Nanobody mutations against a halobacterial DUF4440 protein

The target is a DUF4440 domain-containing protein from Halobacteria.

Target sequence: MSTTETNTELVRRYLNAFNERDEDTLSELLAEDVVEHGAQEELHGHEEILAYLDAHFETFPDYSGTTDAVIAEDDTVAVRYTVSGTHTGEYRDVEPTGHTAEWTGMATYRIDGDEIAEIWLEEDRLGLLEQLEVVDPPAHLRI

Starting nanobody, numbered sequentially along the chain: QVQLVESGGGLVQPGRSLRLSCAASGYIISNSVAAWYRQAPGKQRELVASIFGSGRTRYADSVKGRFTISRDNGKNTVYLQMNSLKPEDTAVYYCNVNFKSYWGQGTQVTVSS

A model of the two together, with the target as the first chain:
């Protein structure tokens, strides 16, 4: 396999392990000093990323994600994805609503050797919050 | 307004115990992730322990078996029981809720002969 094919396969394994809450595989694929750049705070190392995983599935126990597109070049893999979940736990100071939501995101991964060294994550958080019925943006901004 | 107030820090000898408390107001601590972080002089702040809404816990490898995070929902308070303290545990300990969203002021723990 080419380097980009190998890197793509590594990221697909990571995404599957995240969906399955497979912490052993996640720890294998993530560099010891991995950094994830999320919507609010950076996550450093396995301990913070695994704590985030637990918090994520506390909020959305039925979380499910699908990969819509994958592009790879050099040491970088970019993914566009769609995810869904039912809001039965607290999310960012929002008490459980019981609503099911579907939202999209993009992530880029920097690969170093056979490990993920850095992650950048962007998600449609406004769309998520609208479907949970906890925000209502002005109508002229929702075209 | 969310307030987190840590207490229970101090100077102790190696091998002793301390119990840290984090009292929350303006936030229901039982419905989200609560955590303890620590920061030694000149070092990055690091995650020490987490407790989730379900009651599950996670610990940094350096403190496993020695530290226990717990929660009292009736008092809206999170605790860190620190046993078998070592000089390398010397740091300012910070309470955190909602996954890095809200922080306390910190409490100093010093482990020295």
């Amino acid at each position: 396999m080419s380097t980009t094919e190998t890197n793509t396969e590594l990221v697909r394994r990571y995404l599957n392990a995240f969906n399955e809450r497979d912490e052993d595989t996640l720890s294998e694929l993530l560099a010891e000093d991995v950094v994830e750049h999320g919507a609010q705070e950076e996550l450093h190392g396995h301990e913070e990323i695994l704590a985030y995983l637990d918090a994520h599935f506390e909020t959305f126990p039925d979380y499910s994600g699908t990969t819509d597109a994958v592009i790879a070049e050099d040491d970088t893999v970019a993914v566009r994805y769609t995810v869904s979940g039912t809001h039965t736990g607290e999310y960012r100071d929002v008490e459980p609503t019981g609503h099911t939501a579907e939202w999209t995101g993009m992530a880029t991964y920097r690969i170093d050797g056979d490990e993920i060294a850095e992650i950048w994550l962007e998600e449609d958080r406004l769309g998520l919050l609208e479907q949970l019925e906890v925000v209502d943006p002005p109508a002229h901004l929702r075209i | 307004q969310v307030q987190l107030v840590e207490s229970g820090g101090g100077l102790v000898q190696p091998g002793r115990s301390l119990r840290l408390s984090c009292a929350a107001s303006g936030y229901i601590i039982s419905n989200s992730v609560a955590a303890w972080y620590r920061q030694a002089p000149g070092k990055q702040r690091e995650l020490v322990a987490s407790i989730f809404g379900s009651g599950r816990t996670r610990y940094a490898d350096s403190v496993k078996g020695r530290f226990t995070i717990s929660r009292d929902n009736g008092k809206n308070t999170v605790y860190l029981q620190m046993n078998s303290l070592k000089p390398e545990d010397t740091a300012v300990y910070y309470c955190n809720v909602n996954f890095k969203s809200y922080w306390g002021q910190g409490t100093q723990v010093t482990v020295s002969s």

Every structure described here, and every gain, loss or lack of change in binding, is computed rather than measured.

1. G53K in CDR2 is predicted to diminish binding. Glycine only grazes target E58, whereas lysine makes a backbone hydrogen bond to it, and binder R56 gains a salt bridge to target E23. These added contacts do not explain the loss, and the starting design stays.

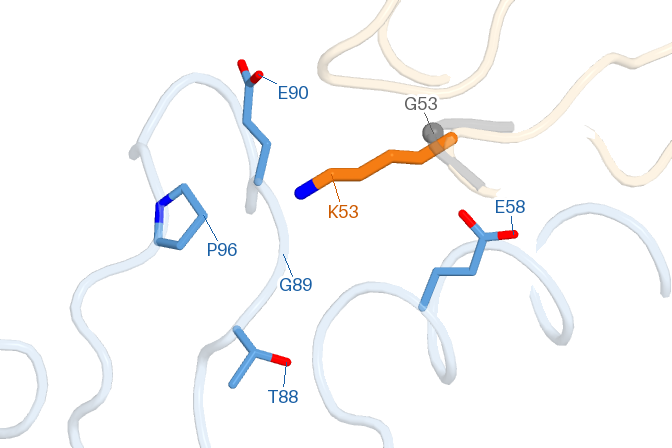
G53K near target E58 and E90, with the old side chain in gray, the new one in orange and target residues in blue. Only one of the repeated predictions is pictured each time, with dashes for its possible hydrogen bonds; a bond that most other predictions lack is treated as absent in the text.

2. V33T in CDR1 is predicted to boost binding, making this the best design so far. Both side chains only brush target A55, so the contacts offer no clear reason. Threonine keeps valine's shape, and its hydroxyl may better suit a partly exposed position.

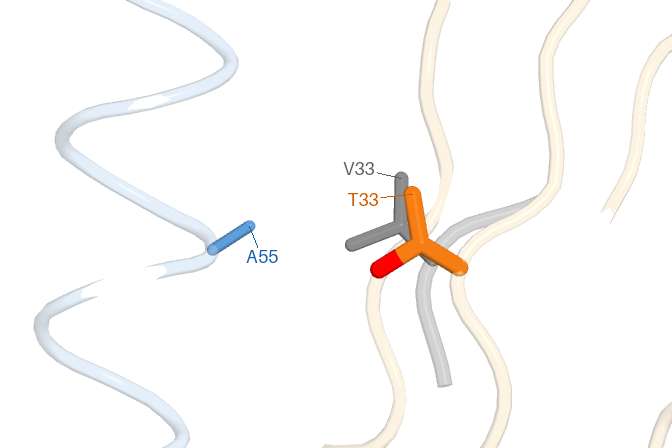
V33T beside target A55.

3. Together, S32Y in CDR1 and F99K in CDR3 sharply diminish predicted binding. S32 hydrogen bonds to target E90, and F99 rests against target L43, A51 and Y52. The variant cannot be placed reliably. A charge on that hydrophobic patch or crowding near E90 could be responsible.

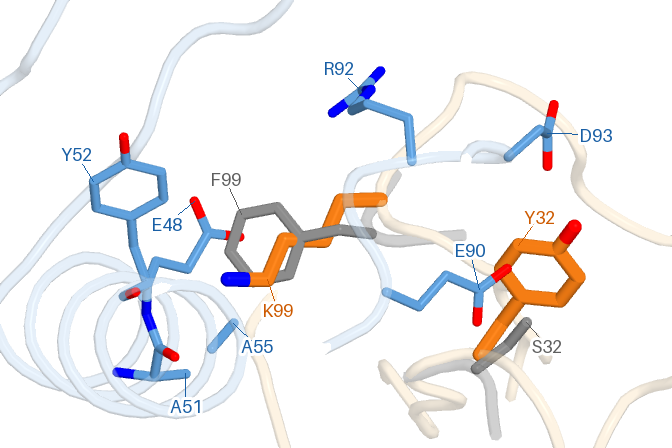
S32Y and F99K laid onto the earlier pose, near target A51, Y52 and E90.

4. R56E in CDR2 is predicted to diminish binding greatly. The arginine forms salt bridges with target D54 and E58, despite lying near target R21. With glutamate, no dependable pose emerges, probably because attraction to the two acids becomes repulsion.

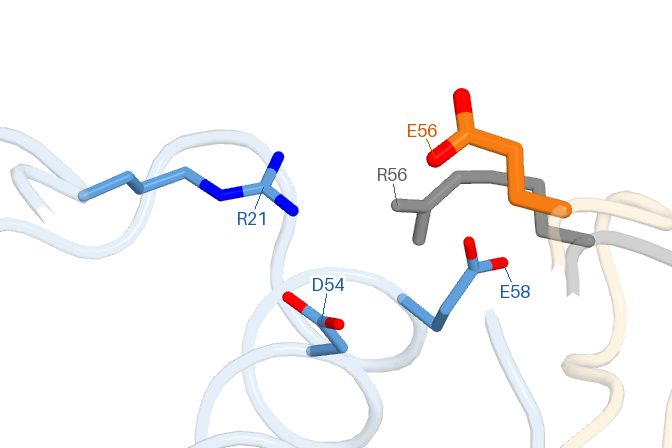
R56E with target R21, D54 and E58.

5. Predicted binding also diminishes steeply with N98A in CDR3. Asparagine hydrogen bonds to target D93, which alanine's side chain cannot do, and the variant's placement is uncertain. This suggests that the small amide matters for holding that target loop.

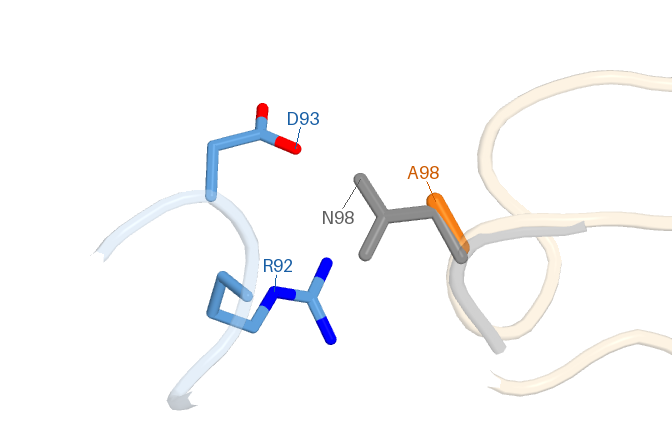
N98A laid onto the earlier pose, beside target R92 and D93.

6. The pair R56K and F99L is predicted to boost binding, and both enter the best design so far. K56 keeps the salt bridge to target D54 and lies against it, but gives up the bridge to E58. L99 trades contact with target L43 and A51 for A55, stays against Y52 and adds a backbone hydrogen bond there. Each mutation preserves its position's chemical character, and neither can be credited separately.

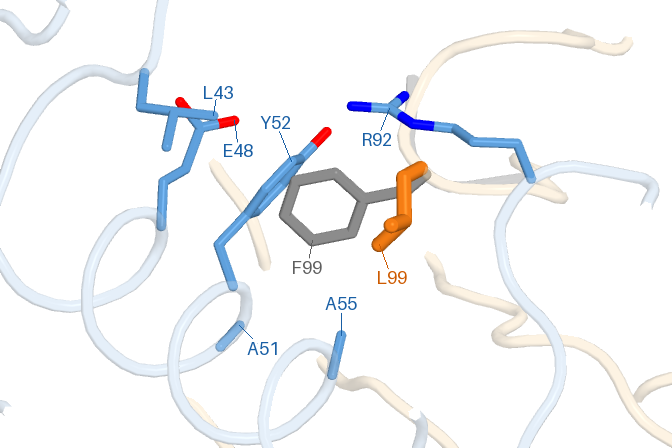
F99L among target L43, A51, Y52 and A55.

7. Shortening that CDR3 side chain with L99V diminishes predicted binding. Valine scarcely reaches target Y52 and A55, and the backbone hydrogen bond to Y52 disappears. So do a backbone hydrogen bond from binder S32 to target E90 and a hydrogen bond from binder Y37 to target E48. The patch seems to need more reach than valine offers.

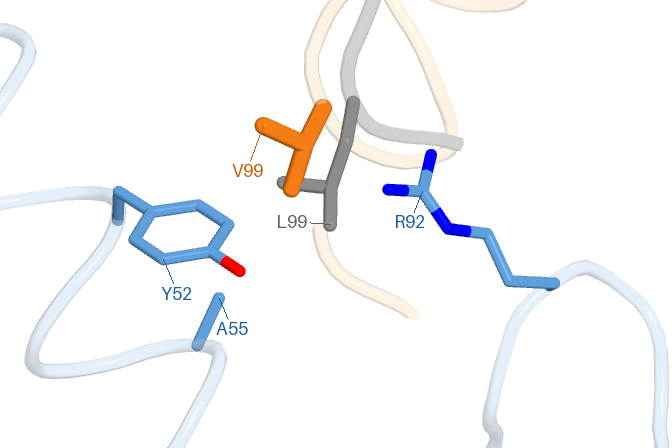
L99V with target Y52, A55 and R92.

8. S101L in CDR3 leaves predicted binding essentially unchanged and is not kept. Serine has no consistent partner, and leucine merely skims target R92 and D93, apparently too lightly to matter.

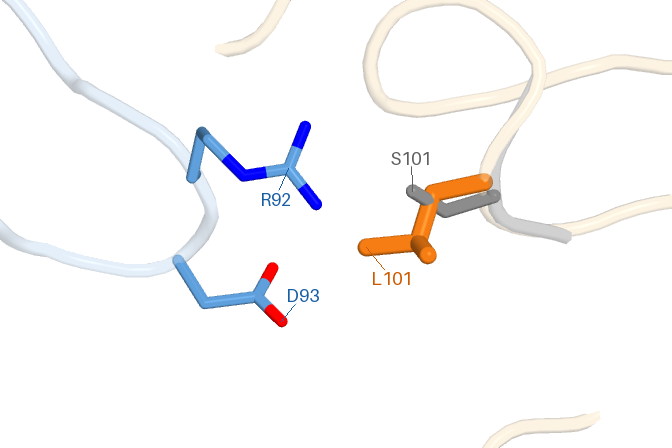
S101L near target R92 and D93.

9. Combining F52R and S54H in CDR2 with L99I is predicted to diminish binding severely. Binder F52 covers target helix residues A51, D54, A55 and E58, while binder S54 holds E58 through both backbone and side chain. The variant has no trustworthy pose. Losing the flat ring, replacing the small hydroxyl or altering the branching at 99 could each contribute.

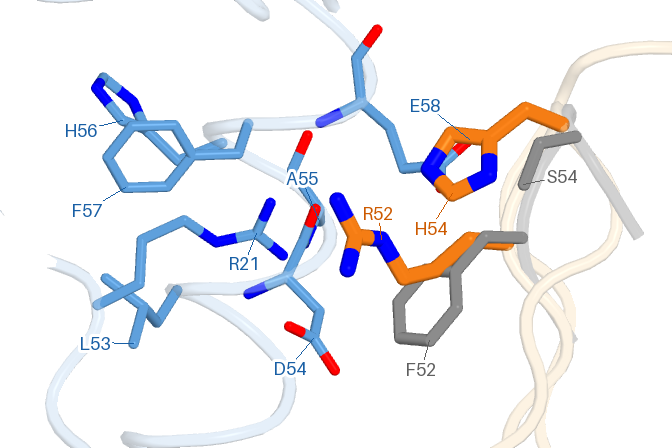
F52R and S54H laid onto the earlier pose, near target D54, A55 and E58.

10. With S50F and R58Y in CDR2, predicted binding is greatly diminished. S50 hardly meets target A51, while F50 reaches target Y52. Y58 stays against target L50 and A51 and hydrogen bonds to the E47 backbone, but arginine's salt bridges to target E23, E47 and D54 are gone. The lost charge is a plausible cause, though the added bulk at 50 may also hurt.

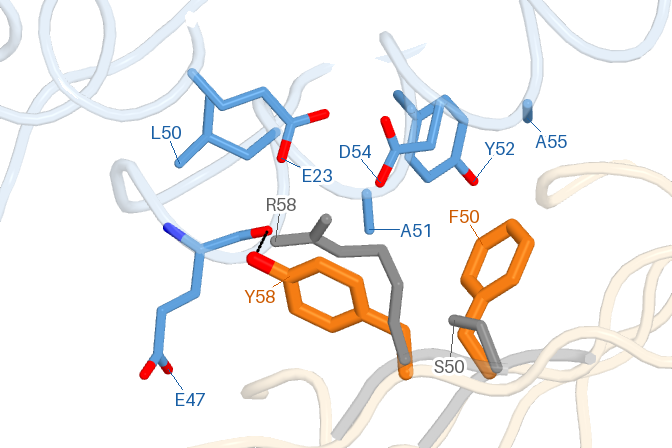
S50F and R58Y with target E23, E47, Y52 and D54.

11. R58L, Y59N and N98G together are predicted to diminish binding heavily. They remove R58's charge, Y59's faint contact with target E47, and the N98 side chain that engages target R92 and D93. No convincing complex is modelled. Variant 5 makes position 98 a suspect, without clearing the other two.

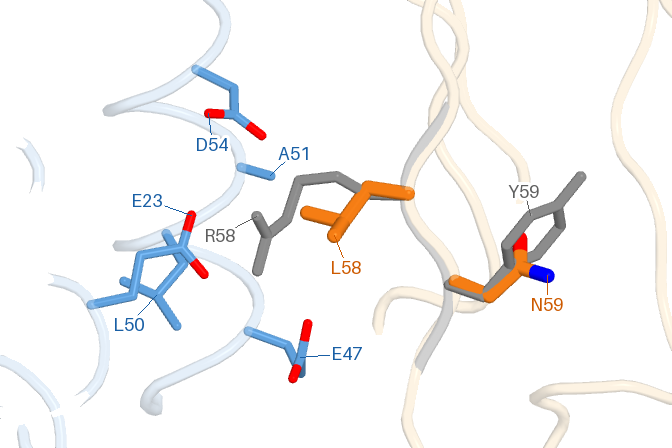
R58L and Y59N laid onto the earlier pose, near target E23, E47 and D54.

12. Y59I in CDR2 plus Y102D in CDR3 strongly diminishes predicted binding. Y59 grazes target E47 and Y102 hydrogen bonds to target D93, but neither replacement keeps a stable contact. Binder Y37 and L99 also lose hydrogen bonds. Aspartate is probably a poor neighbor for D93, although its effect is not isolated.

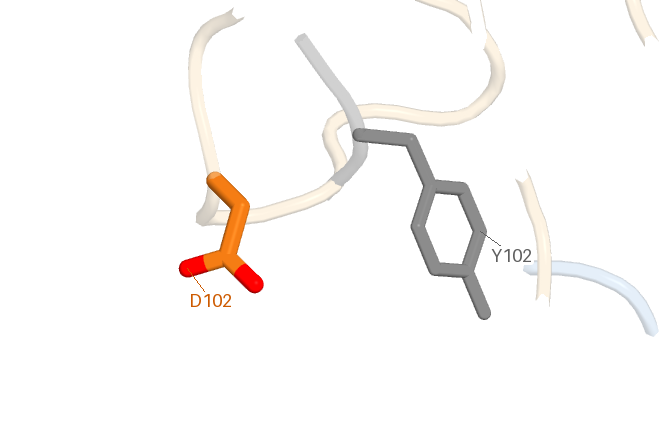
Y102D with the old binder laid onto the new pose and no target residue close enough to draw.

13. The variant carrying T33Y, G53H and S54N is predicted to diminish binding by a wide margin. Positions 33 and 53 previously make only light contact. Now Y33 hydrogen bonds to target E47 and H53 to target E23 and D54, while N54 loses serine's bonds to target E58. The nanobody sits differently, so the new contacts appear to come at the expense of a more favorable arrangement.

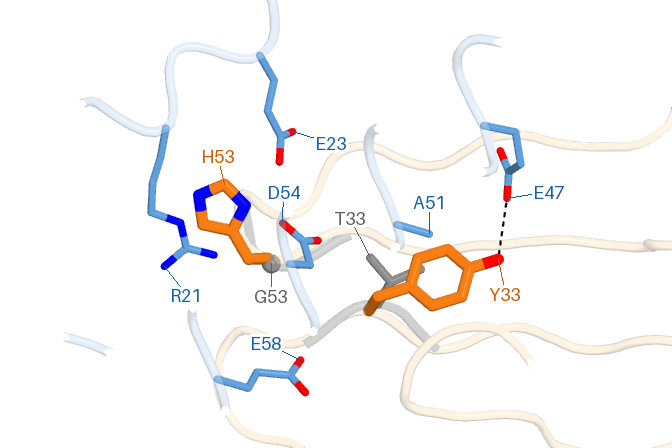
T33Y and G53H near target E23, E47 and D54, with the old binder laid onto the new pose.

14. G55D, L99F and S101L jointly boost predicted binding, and all three join the best design so far. The restored F99 loses leucine's backbone hydrogen bond but spans target L43, A51, Y52 and A55. L101 now leans on target R92, and binder N98 gains a hydrogen bond to that residue's backbone, though some hydrogen bonds elsewhere are lost. Position 55 in CDR2 has no lasting contact before or after. Broader CDR3 packing may explain the gain, but S101L alone is neutral in variant 8 and the other two are not separated.

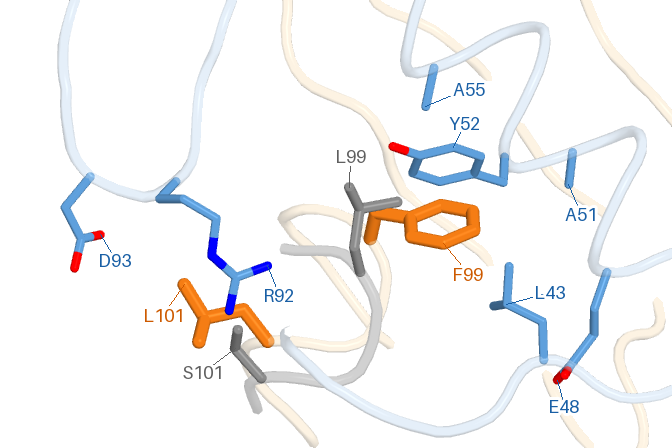
L99F and S101L with target L43, A51, Y52, A55 and R92.

15. K56Y, N98R and F99L are predicted to diminish binding drastically. They remove the lysine that pairs with target D54, the amide beside target E90 and R92, and the ring on the hydrophobic patch, leaving no reliable pose. Since leucine at 99 is tolerated earlier, the other two mutations are likelier causes.

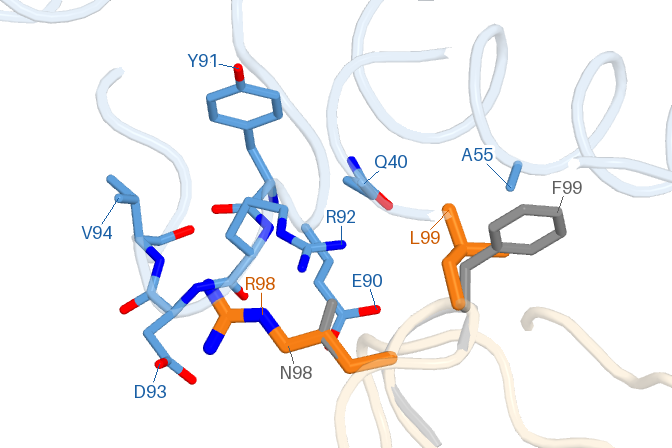
N98R and F99L laid onto the earlier pose, near target A55, E90, R92 and D93.

16. Predicted binding diminishes with G53Q and Y102F. Unlike glycine, Q53 hydrogen bonds to target E58 and the E90 backbone. F102, however, loses tyrosine's hydrogen bond and packing with target D93, and binder L101 slips off target R92. Either the missing hydroxyl or the larger residue at 53 could account for the result.

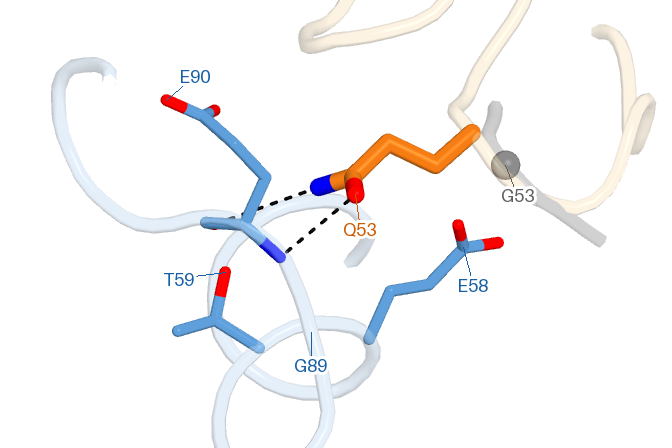
G53Q beside target E58 and E90.

17. N31R in CDR1, combined with R58L and N98K, is predicted to diminish binding sharply. N31 only brushes target E90, but R58 bridges target E23 and D54, and N98 fits against target E90 and R92. The variant's position cannot be established. Adding positive charges near the acidic loop apparently does not compensate for replacing those side chains.

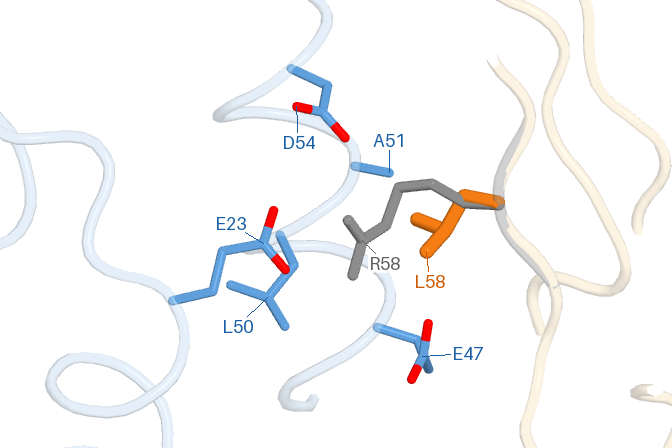
R58L laid onto the earlier pose, among target E23, L50, A51 and D54.

The best design overall is variant 14, which carries V33T, G55D, R56K and S101L, with position 99 back at phenylalanine. It is predicted to bind far better than the start, and its interface is modelled with confidence.

Final sequence: QVQLVESGGGLVQPGRSLRLSCAASGYIISNSTAAWYRQAPGKQRELVASIFGSDKTRYADSVKGRFTISRDNGKNTVYLQMNSLKPEDTAVYYCNVNFKLYWGQGTQVTVSS

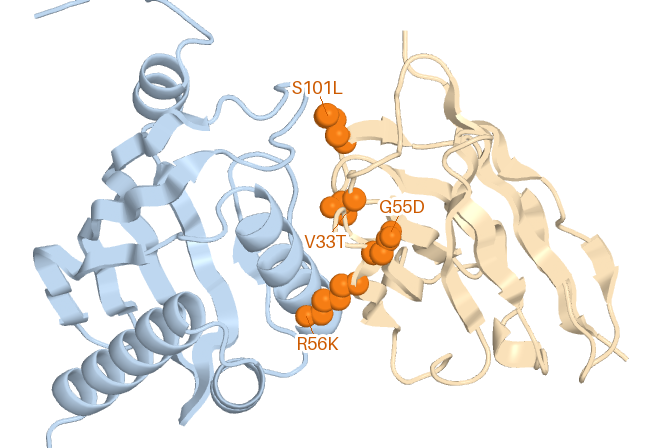
The whole final complex, with the target in pale blue, the binder in pale orange and side chains that differ from the start as orange spheres.

Against this target, the predictions favor positive charge at binder positions 56 and 58, facing target D54 and E23, along with a small hydroxyl at 54 for target E58. They favor a sizeable hydrophobic residue at 99, phenylalanine or leucine, on the patch around target Y52. Binder F52 covers the adjoining helix surface and K100 pairs with target E48, although F52 is changed only in combination and K100 is untested. For the target's E90 to D93 loop, the preferred set is asparagine at 98 and tyrosine at 102, supported by hydrogen bonds from binder Y27, S32 and T33.

The clearest things the predictions disfavor are glutamate at 56, alanine at 98, valine at 99 and lysine at 53. Combined mutations also argue, less directly, for keeping glycine at 53, arginine at 58 and tyrosine's hydroxyl at 102. Extra contacts alone are a poor guide, since several bulkier variants add them and still diminish predicted binding.